# Mutating a nanobody against an HPr family phosphocarrier protein

The target is an HPr family phosphocarrier protein: MTEKTVVIGSSLDARQAALFVQTASKFDCNIQVAIGDKKINAKSIMGTIALGIVEGQTAVITADGRDEGNAAEELCRLLA

The starting nanobody, numbered sequentially along its chain: EVQLVESGGGLVQPGGSLRLSCAASGFISRIAAMGWFRQAPGQEREFVALILWRDGSTDYSDSAKGRFTISRDNAKNTVYLQMNSLKPEDTGVYFCAAARYISNGRSASEYDYWGQGTQVTVSS

The two are predicted to dock like this:
């Protein structure tokens, strides 16, 4: 399991949320995004939109599986 | 786009103290953590201490615990390293570093921005 902490560089609109989910879906691992008390599956478009990713928030990315290191790194790079 | 400038290094006797400063400027609102690393000649950079920017929590290497304290001044965007009970093995160039995201923050590869370094020499 790999866990990374990132400060959101810019808010995600619906298009950027779709790109985030598409990117997360490429990796062979379970991926969660947490902001405050909210925690969602990074491969869920509905979850990602509902989370409301906004500039300046602190997110924790947790990836568990075969591609966990690459997944966590790439998704943090997208959000930073 | 984040600039880091270290200061406070110098020559000190064993058992002495130094306080290092790292002034950050630029797009600092995007920084998740800041830390200190040190490097002796011919060696790789070694983790010393880090501080998470949002909540101020800290972590230290085994060699730094109990002797060094990392702290920050949000008003000045400055991070400090108070070094007490200095030993000859603490000699090296101390680098300030900042990261946009981190795992445990102990690896130099996690840090995106680096200062030029400040020399600390502990010698009789």
């Amino acid at each position: 399991m790999t866990e990374k902490t990132v400060v959101i560089g810019s808010s995600l609109d619906a298009r950027q949320a779709a790109l985030f989910v598409q990117t997360a879906s490429k990796f062979d691992c379970n991926i969660q995004v947490a902001i405050g008390d909210k925690k969602i599956n990074a491969k869920s478009i509905m979850g990602t939109i509902a989370l409301g990713i906004v500039e300046g928030q602190t997110a924790v990315i947790t990836a568990d599986g075969r591609d966990e290191g690459n997944a966590a790194e790439e998704l943090c790079r997208l959000l930073a | 786009e984040v600039q880091l400038v270290e200061s406070g290094g110098g020559l000190v006797q064993p058992g002495g103290s130094l306080r290092l400063s790292c002034a950050a400027s630029g797009f600092i609102s995007r920084i998740a953590a800041m830390g200190w690393f040190r490097q002796a000649p011919g060696q790789e950079r070694e983790f010393v201490a880090l501080i998470l920017w949002r909540d101020g929590s800290t972590d230290y290497s085994d060699s730094a615990k109990g002797r060094f304290t990392i702290s920050r001044d949000n008003a000045k965007n400055t991070v400090y390293l108070q070094m007490n009970s200095l030993k000859p093995e603490d000699t090296g160039v101390y680098f300030c570093a900042a990261a946009r995201y981190i795992s445990n923050g102990r690896s130099a590869s996690e840090y995106d921005y680096w200062g030029q370094g400040t020399q600390v020499t502990v010698s009789s």

Every structure and binding change described here is a computational prediction, not an experimental observation.

1. What does I102M, in the nanobody's CDR3 loop, do to the starting design? Computed binding goes down. I102 makes a backbone-to-backbone hydrogen bond with target T5. Methionine could in principle do the same, but the mutant cannot be placed reliably on the target, so contacts do not explain the drop.

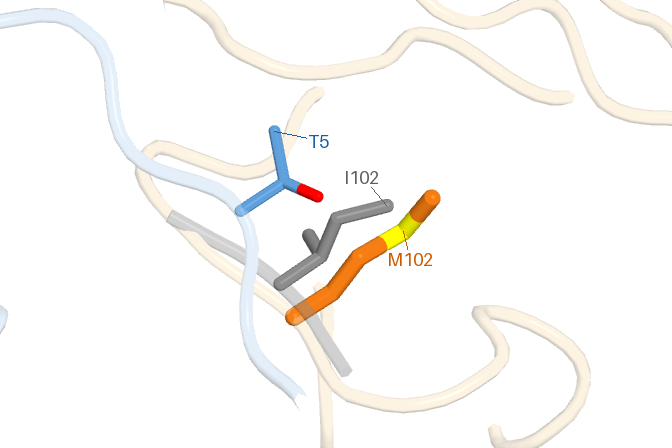
I102M beside target T5, with the old side chain in gray, the new one in orange and the target in blue. Throughout, dashed lines are the polar contacts of just the one model drawn; the text follows the consensus of the predictions, so the two can differ.

2. How does R54S in CDR2 fare together with Y101F in CDR3? Predicted affinity decreases. R54 hydrogen-bonds to the backbone of target G56, while Y101 rests against target V6, E73, C76, R77 and A80 and hydrogen-bonds to E73. The new pose is uncertain; serine's shorter reach or phenylalanine's missing hydroxyl could be responsible.

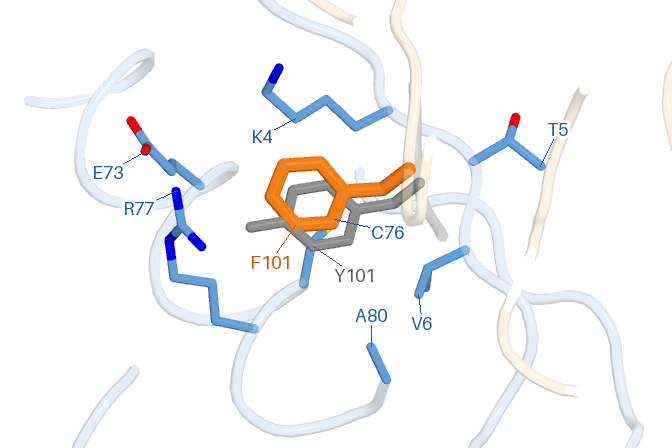
Y101F with target V6, E73, C76, R77 and A80.

3. What about R100M with I102D, both in CDR3? The pair is computed to be unfavorable. R100 only grazes target T5, V6, V7 and A80, and I102 pairs with the target backbone at T5. The loop loses a positive charge and gains a negative one, but no dependable structure shows whether that matters.

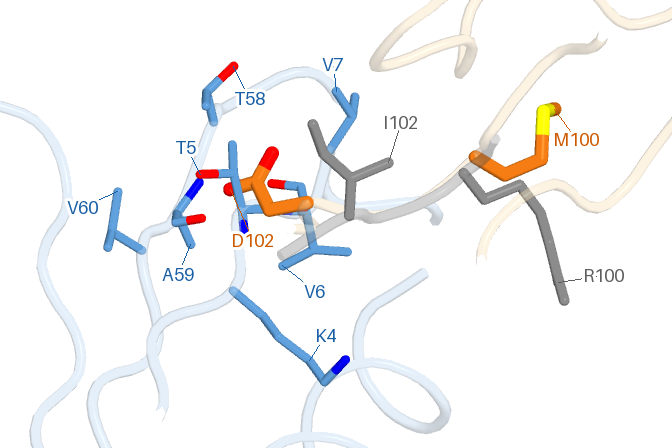
R100M and I102D overlaid on the earlier design's pose, near target T5, V6 and V7.

4. Does R30F suit CDR1? It is inferior by the score. R30 lies against G9 in a target loop. A rigid aromatic ring may fit there less easily than flexible arginine, although its contacts remain unresolved.

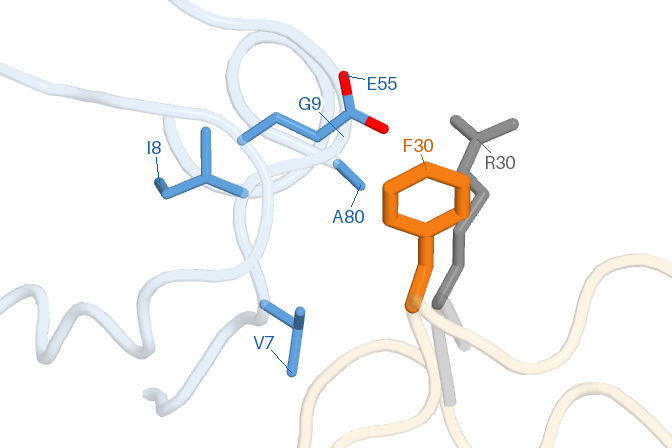
R30F near target V7, I8 and G9.

5. What happens with R54Q alone? Computed binding falls. Glutamine can donate hydrogen bonds, but it is neutral and shorter than arginine, so it may not reach the backbone of target G56. The modelled complex is too uncertain to confirm this.

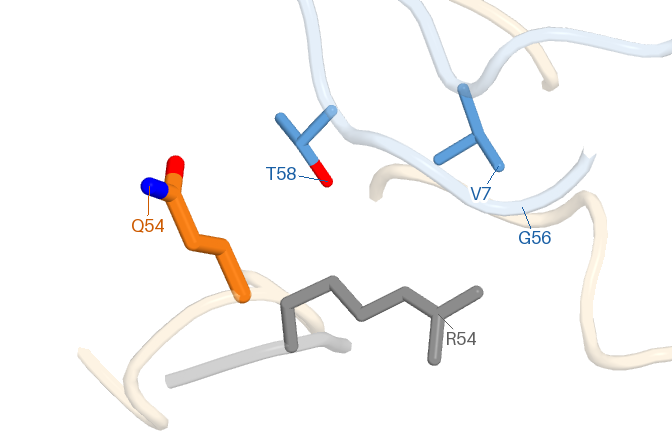
R54Q with target V7, G56 and T58.

6. How does CDR3 respond to R100E plus S103Y? These mutations are predicted to destabilize the complex. The first reverses a charge in light contact with the target, and the second puts a large ring where serine hydrogen-bonds to the backbone of target E3. No clear pose emerges, and either could be at fault.

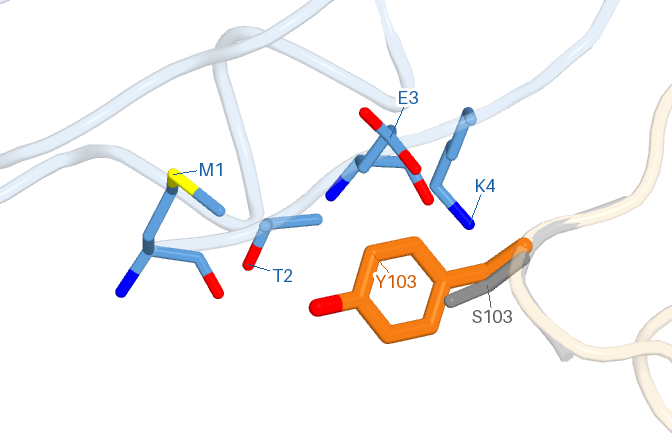
S103Y superimposed on the earlier design's pose, beside target M1 through K4.

7. What if Y101K puts a lysine in CDR3? Predicted affinity drops. Lysine might pair with target E73, but it lacks the broad ring that tyrosine lays between target V6 and the helix carrying C76 and R77. Lost packing is a plausible cause, though the mutant's placement is unreliable.

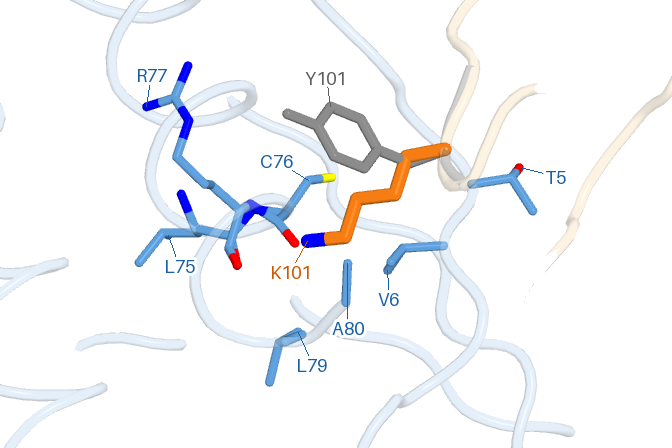
Y101K overlaid on the earlier design's pose, near target V6, C76, R77 and A80.

8. Where does S103H lead? Computed binding goes down, and the new contacts are unclear. Histidine is much bulkier than serine, so it may disturb the hydrogen bond to the backbone of target E3.

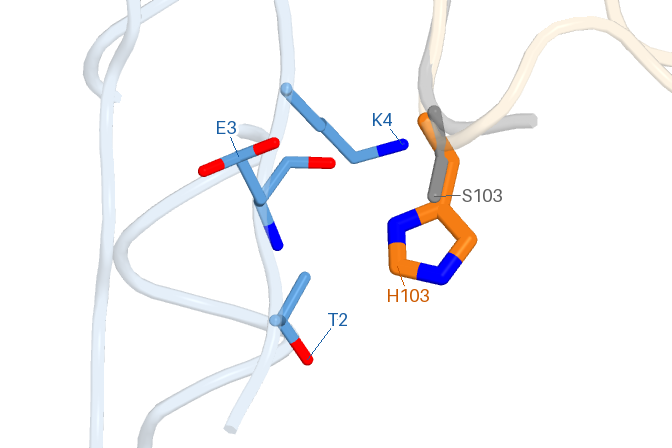
S103H beside target T2, E3 and K4.

9. What comes of A32N in CDR1 with R54N in CDR2? The combination is computed to be unfavorable. A32 just brushes target T5 and V7, and R54 reaches target G56. Asparagine may be too polar for the first site and too short for the second, but there is no trustworthy pose to check.

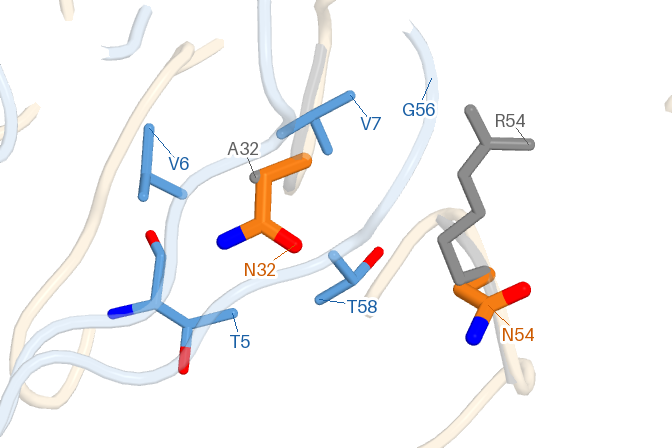
A32N and R54N placed on the earlier design's pose, with target T5, V7 and G56.

10. How does Y101F do alongside S29G in CDR1? Predicted affinity decreases. S29 has only slight contact with target V7, and glycine could loosen its loop. Phenylalanine lacks the hydroxyl that can bond to target E73. With the binding geometry unsettled, neither mutation can be singled out.

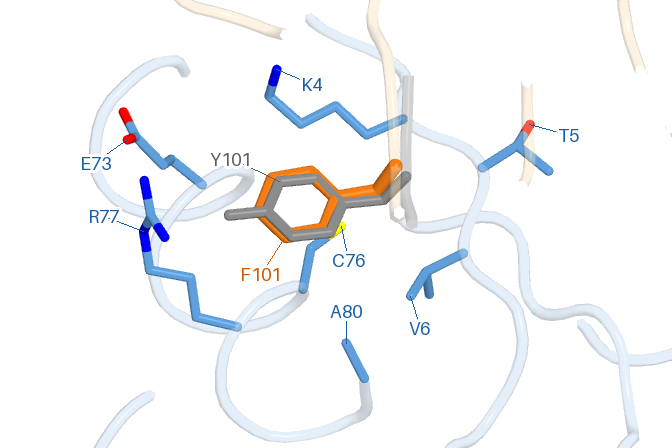
Y101F among target V6, E73, C76, R77 and A80.

11. What do I31T and A32S do to CDR1? The result is inferior by the score. Both original residues skim target V7, and A32 also skims target T5. Added hydroxyl groups may be a poor match for the nonpolar valine, although the prediction cannot place them with confidence.

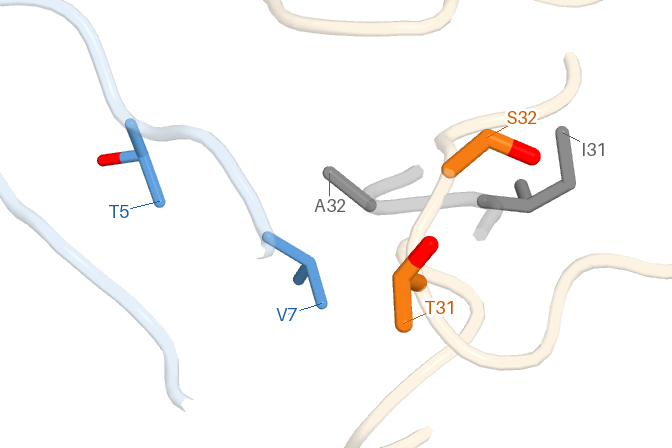
I31T and A32S with target T5 and V7.

12. Can glutamine stand in for tyrosine in Y101Q? The mutation is predicted to destabilize the complex, and the pose becomes doubtful. An amide could still hydrogen-bond to target E73, but it offers less surface to target V6, C76 and R77. Polarity alone seems insufficient here.

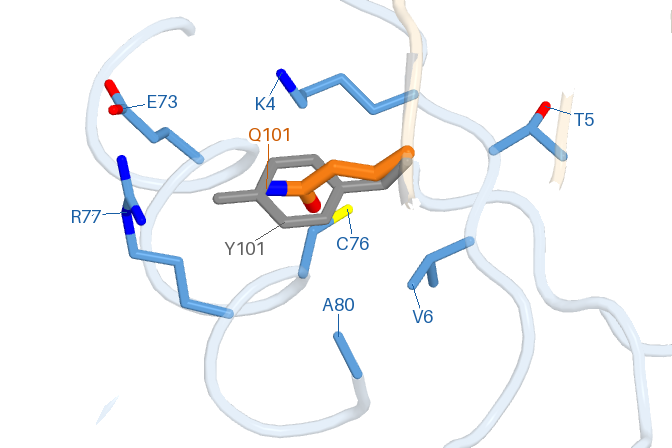
Y101Q with target V6, E73, C76, R77 and A80.

13. What follows from I102H with S103D? Computed binding declines. The original residues hydrogen-bond to the target backbone at T5 and E3, respectively. Aspartate might be repelled by target E3, or histidine might fit poorly; the mutant's structure is too uncertain to tell.

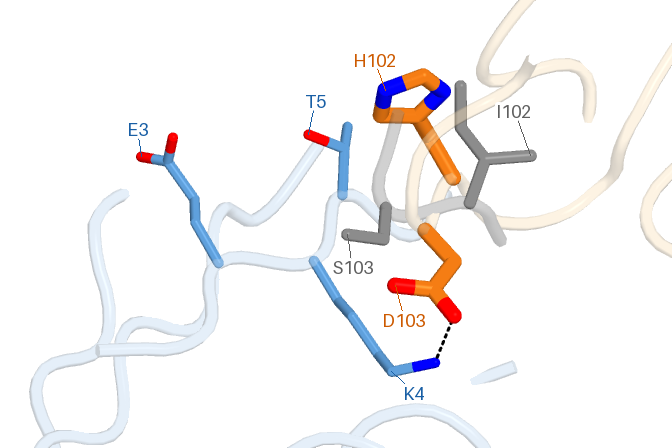
I102H and S103D along target E3, K4 and T5.

14. How about A32L with M34V, both in CDR1? Predicted affinity increases greatly, and this replaces the starting nanobody as the best design so far. Where alanine hardly reaches target T5 and V7, L32 packs against both, and nanobody S103 gains a hydrogen bond to target K4. Leucine's longer nonpolar side chain suits the methyl groups of threonine and valine, which may explain the gain. Position 34 has no steady target contact before or after, but it could shape the loop from within, so the credit belongs to the pair.

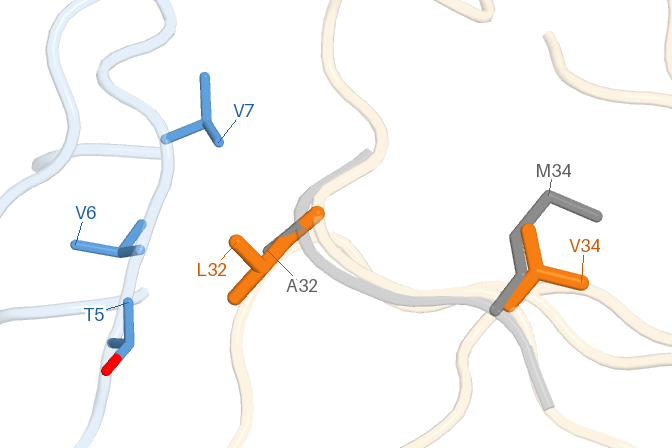
A32L and M34V with target T5, V6 and V7.

15. What does I102M do with L32 and V34 in place? Computed binding goes up sharply, and the mutation joins the best design so far. M102 keeps isoleucine's backbone hydrogen bond with target T5, so the contacts do not account for the gain. The same mutation is computed to be unfavorable in round 1. Perhaps flexible, unbranched methionine helps only once the CDR1 mutations have settled the interface.

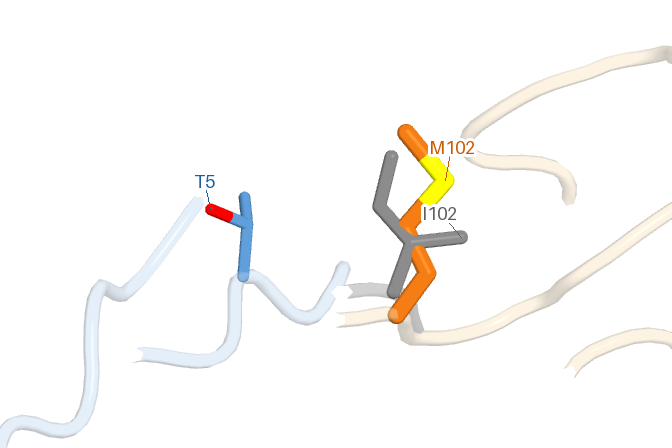
I102M next to target T5.

16. Does R54L suit this design's CDR2? It is computed to be strongly unfavorable. Arginine's hydrogen bond to the backbone of target G56 disappears, and L54 merely grazes target T58. Leucine's side chain cannot donate a hydrogen bond. Taken with R54Q, this suggests that the site calls for both a donor and a long reach, and possibly a positive charge.

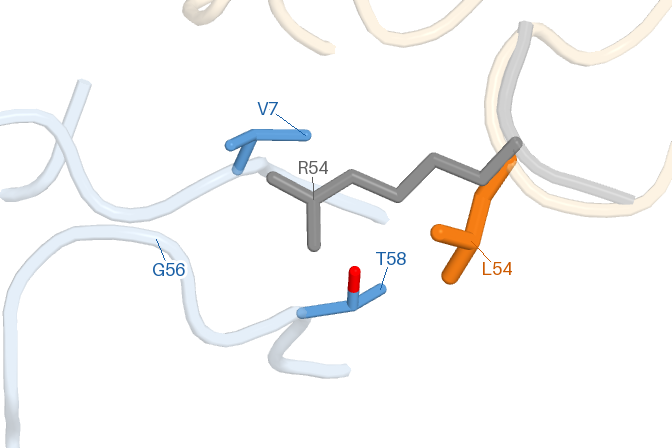
R54L with target V7, G56 and T58.

17. What if Y101F and M102F put neighboring phenylalanines in CDR3? Predicted affinity decreases steeply, and no reliable pose remains. Losing the Y101 hydroxyl probably costs the bond to target E73, while a ring at 102 could disrupt backbone pairing with target T5. Y101F always comes with another mutation, so its own cost is unknown.

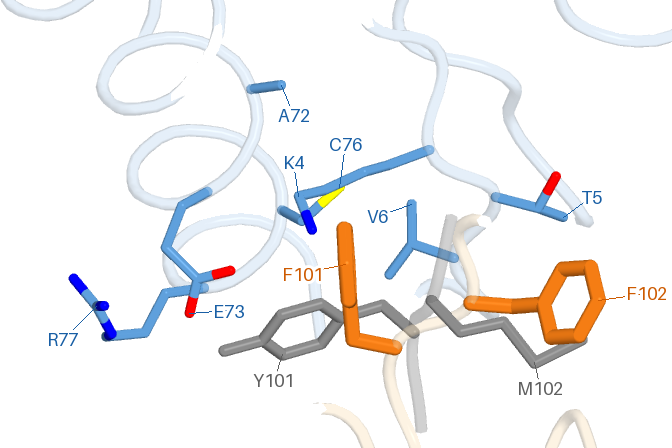
Y101F and M102F overlaid on the earlier design's pose, near target T5, V6, E73, C76 and R77.

18. What is the effect of R100Y in CDR3? It is predicted to destabilize the complex. In the best design so far, R100 makes a backbone-to-backbone hydrogen bond with target V7. Y100 loses it and only brushes target T5, V6, V7 and A80. Tyrosine has the same backbone atoms, so its ring probably shifts the loop out of position.

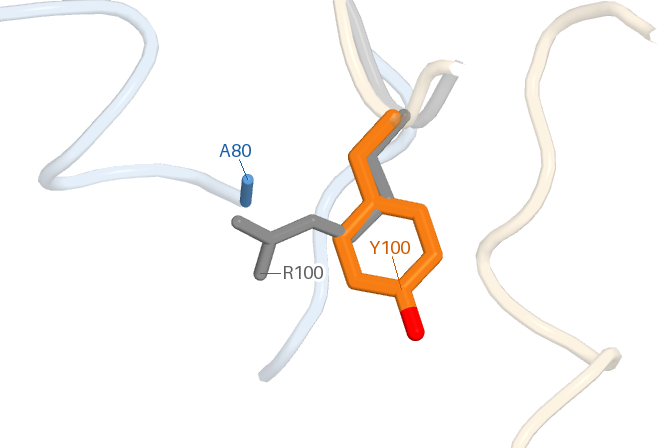
R100Y beside target A80.

19. Does S29T in CDR1 make a difference? Computed binding is essentially unchanged, and the design keeps serine. Both residues make only glancing contact with target V7, so threonine's extra methyl group appears to find little to engage.

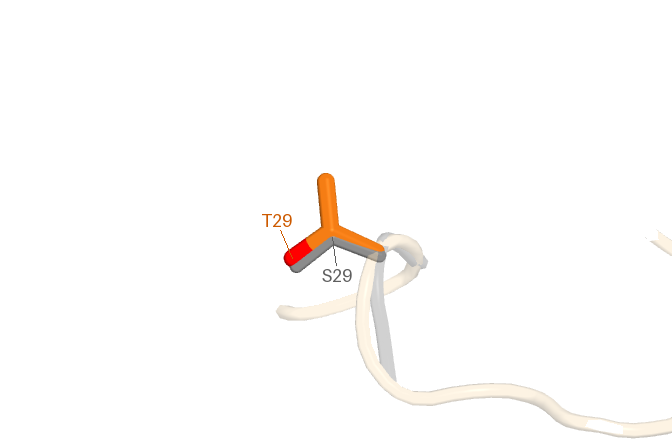
S29T, with no target residue close enough to be drawn.

The best design overall carries A32L, M34V and I102M, and its predicted affinity is far higher than that of the starting nanobody.

Its sequence is: EVQLVESGGGLVQPGGSLRLSCAASGFISRILAVGWFRQAPGQEREFVALILWRDGSTDYSDSAKGRFTISRDNAKNTVYLQMNSLKPEDTGVYFCAAARYMSNGRSASEYDYWGQGTQVTVSS

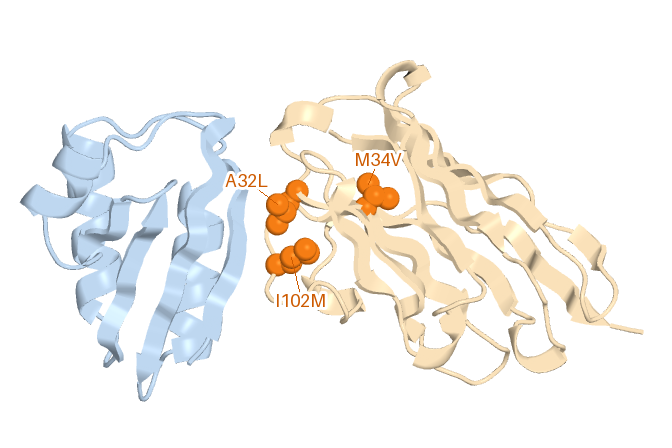
The final complex, with the target in pale blue, the nanobody in pale orange and the side chains that differ from the start as orange spheres.

In this confidently modelled interface, the predictions favor a CDR3 that lies along the target strand from E3 to V7. Nanobody R100 and M102 pair backbone to backbone with target V7 and T5, while the small, polar S103 hydrogen-bonds to target K4 and the backbone of target E3. Nanobody Y101 supplies a ring against target V6, E73, C76, R77 and A80, along with a hydrogen bond to E73. Outside CDR3, the favored residues are nonpolar L32 against target T5 and V7, accompanied by nanobody V34, and the long donor R54, which reaches the backbone of target G56.

The predictions argue against shorter or nonpolar residues at nanobody position 54, tyrosine at 100, removing the ring at 101 and adding bulk at 103. Polar residues at 32 also fare poorly, though they are tried only alongside other mutations. Methionine at 102 is favored only with L32 and V34 present, so a rejected mutation can be worth revisiting after the interface changes.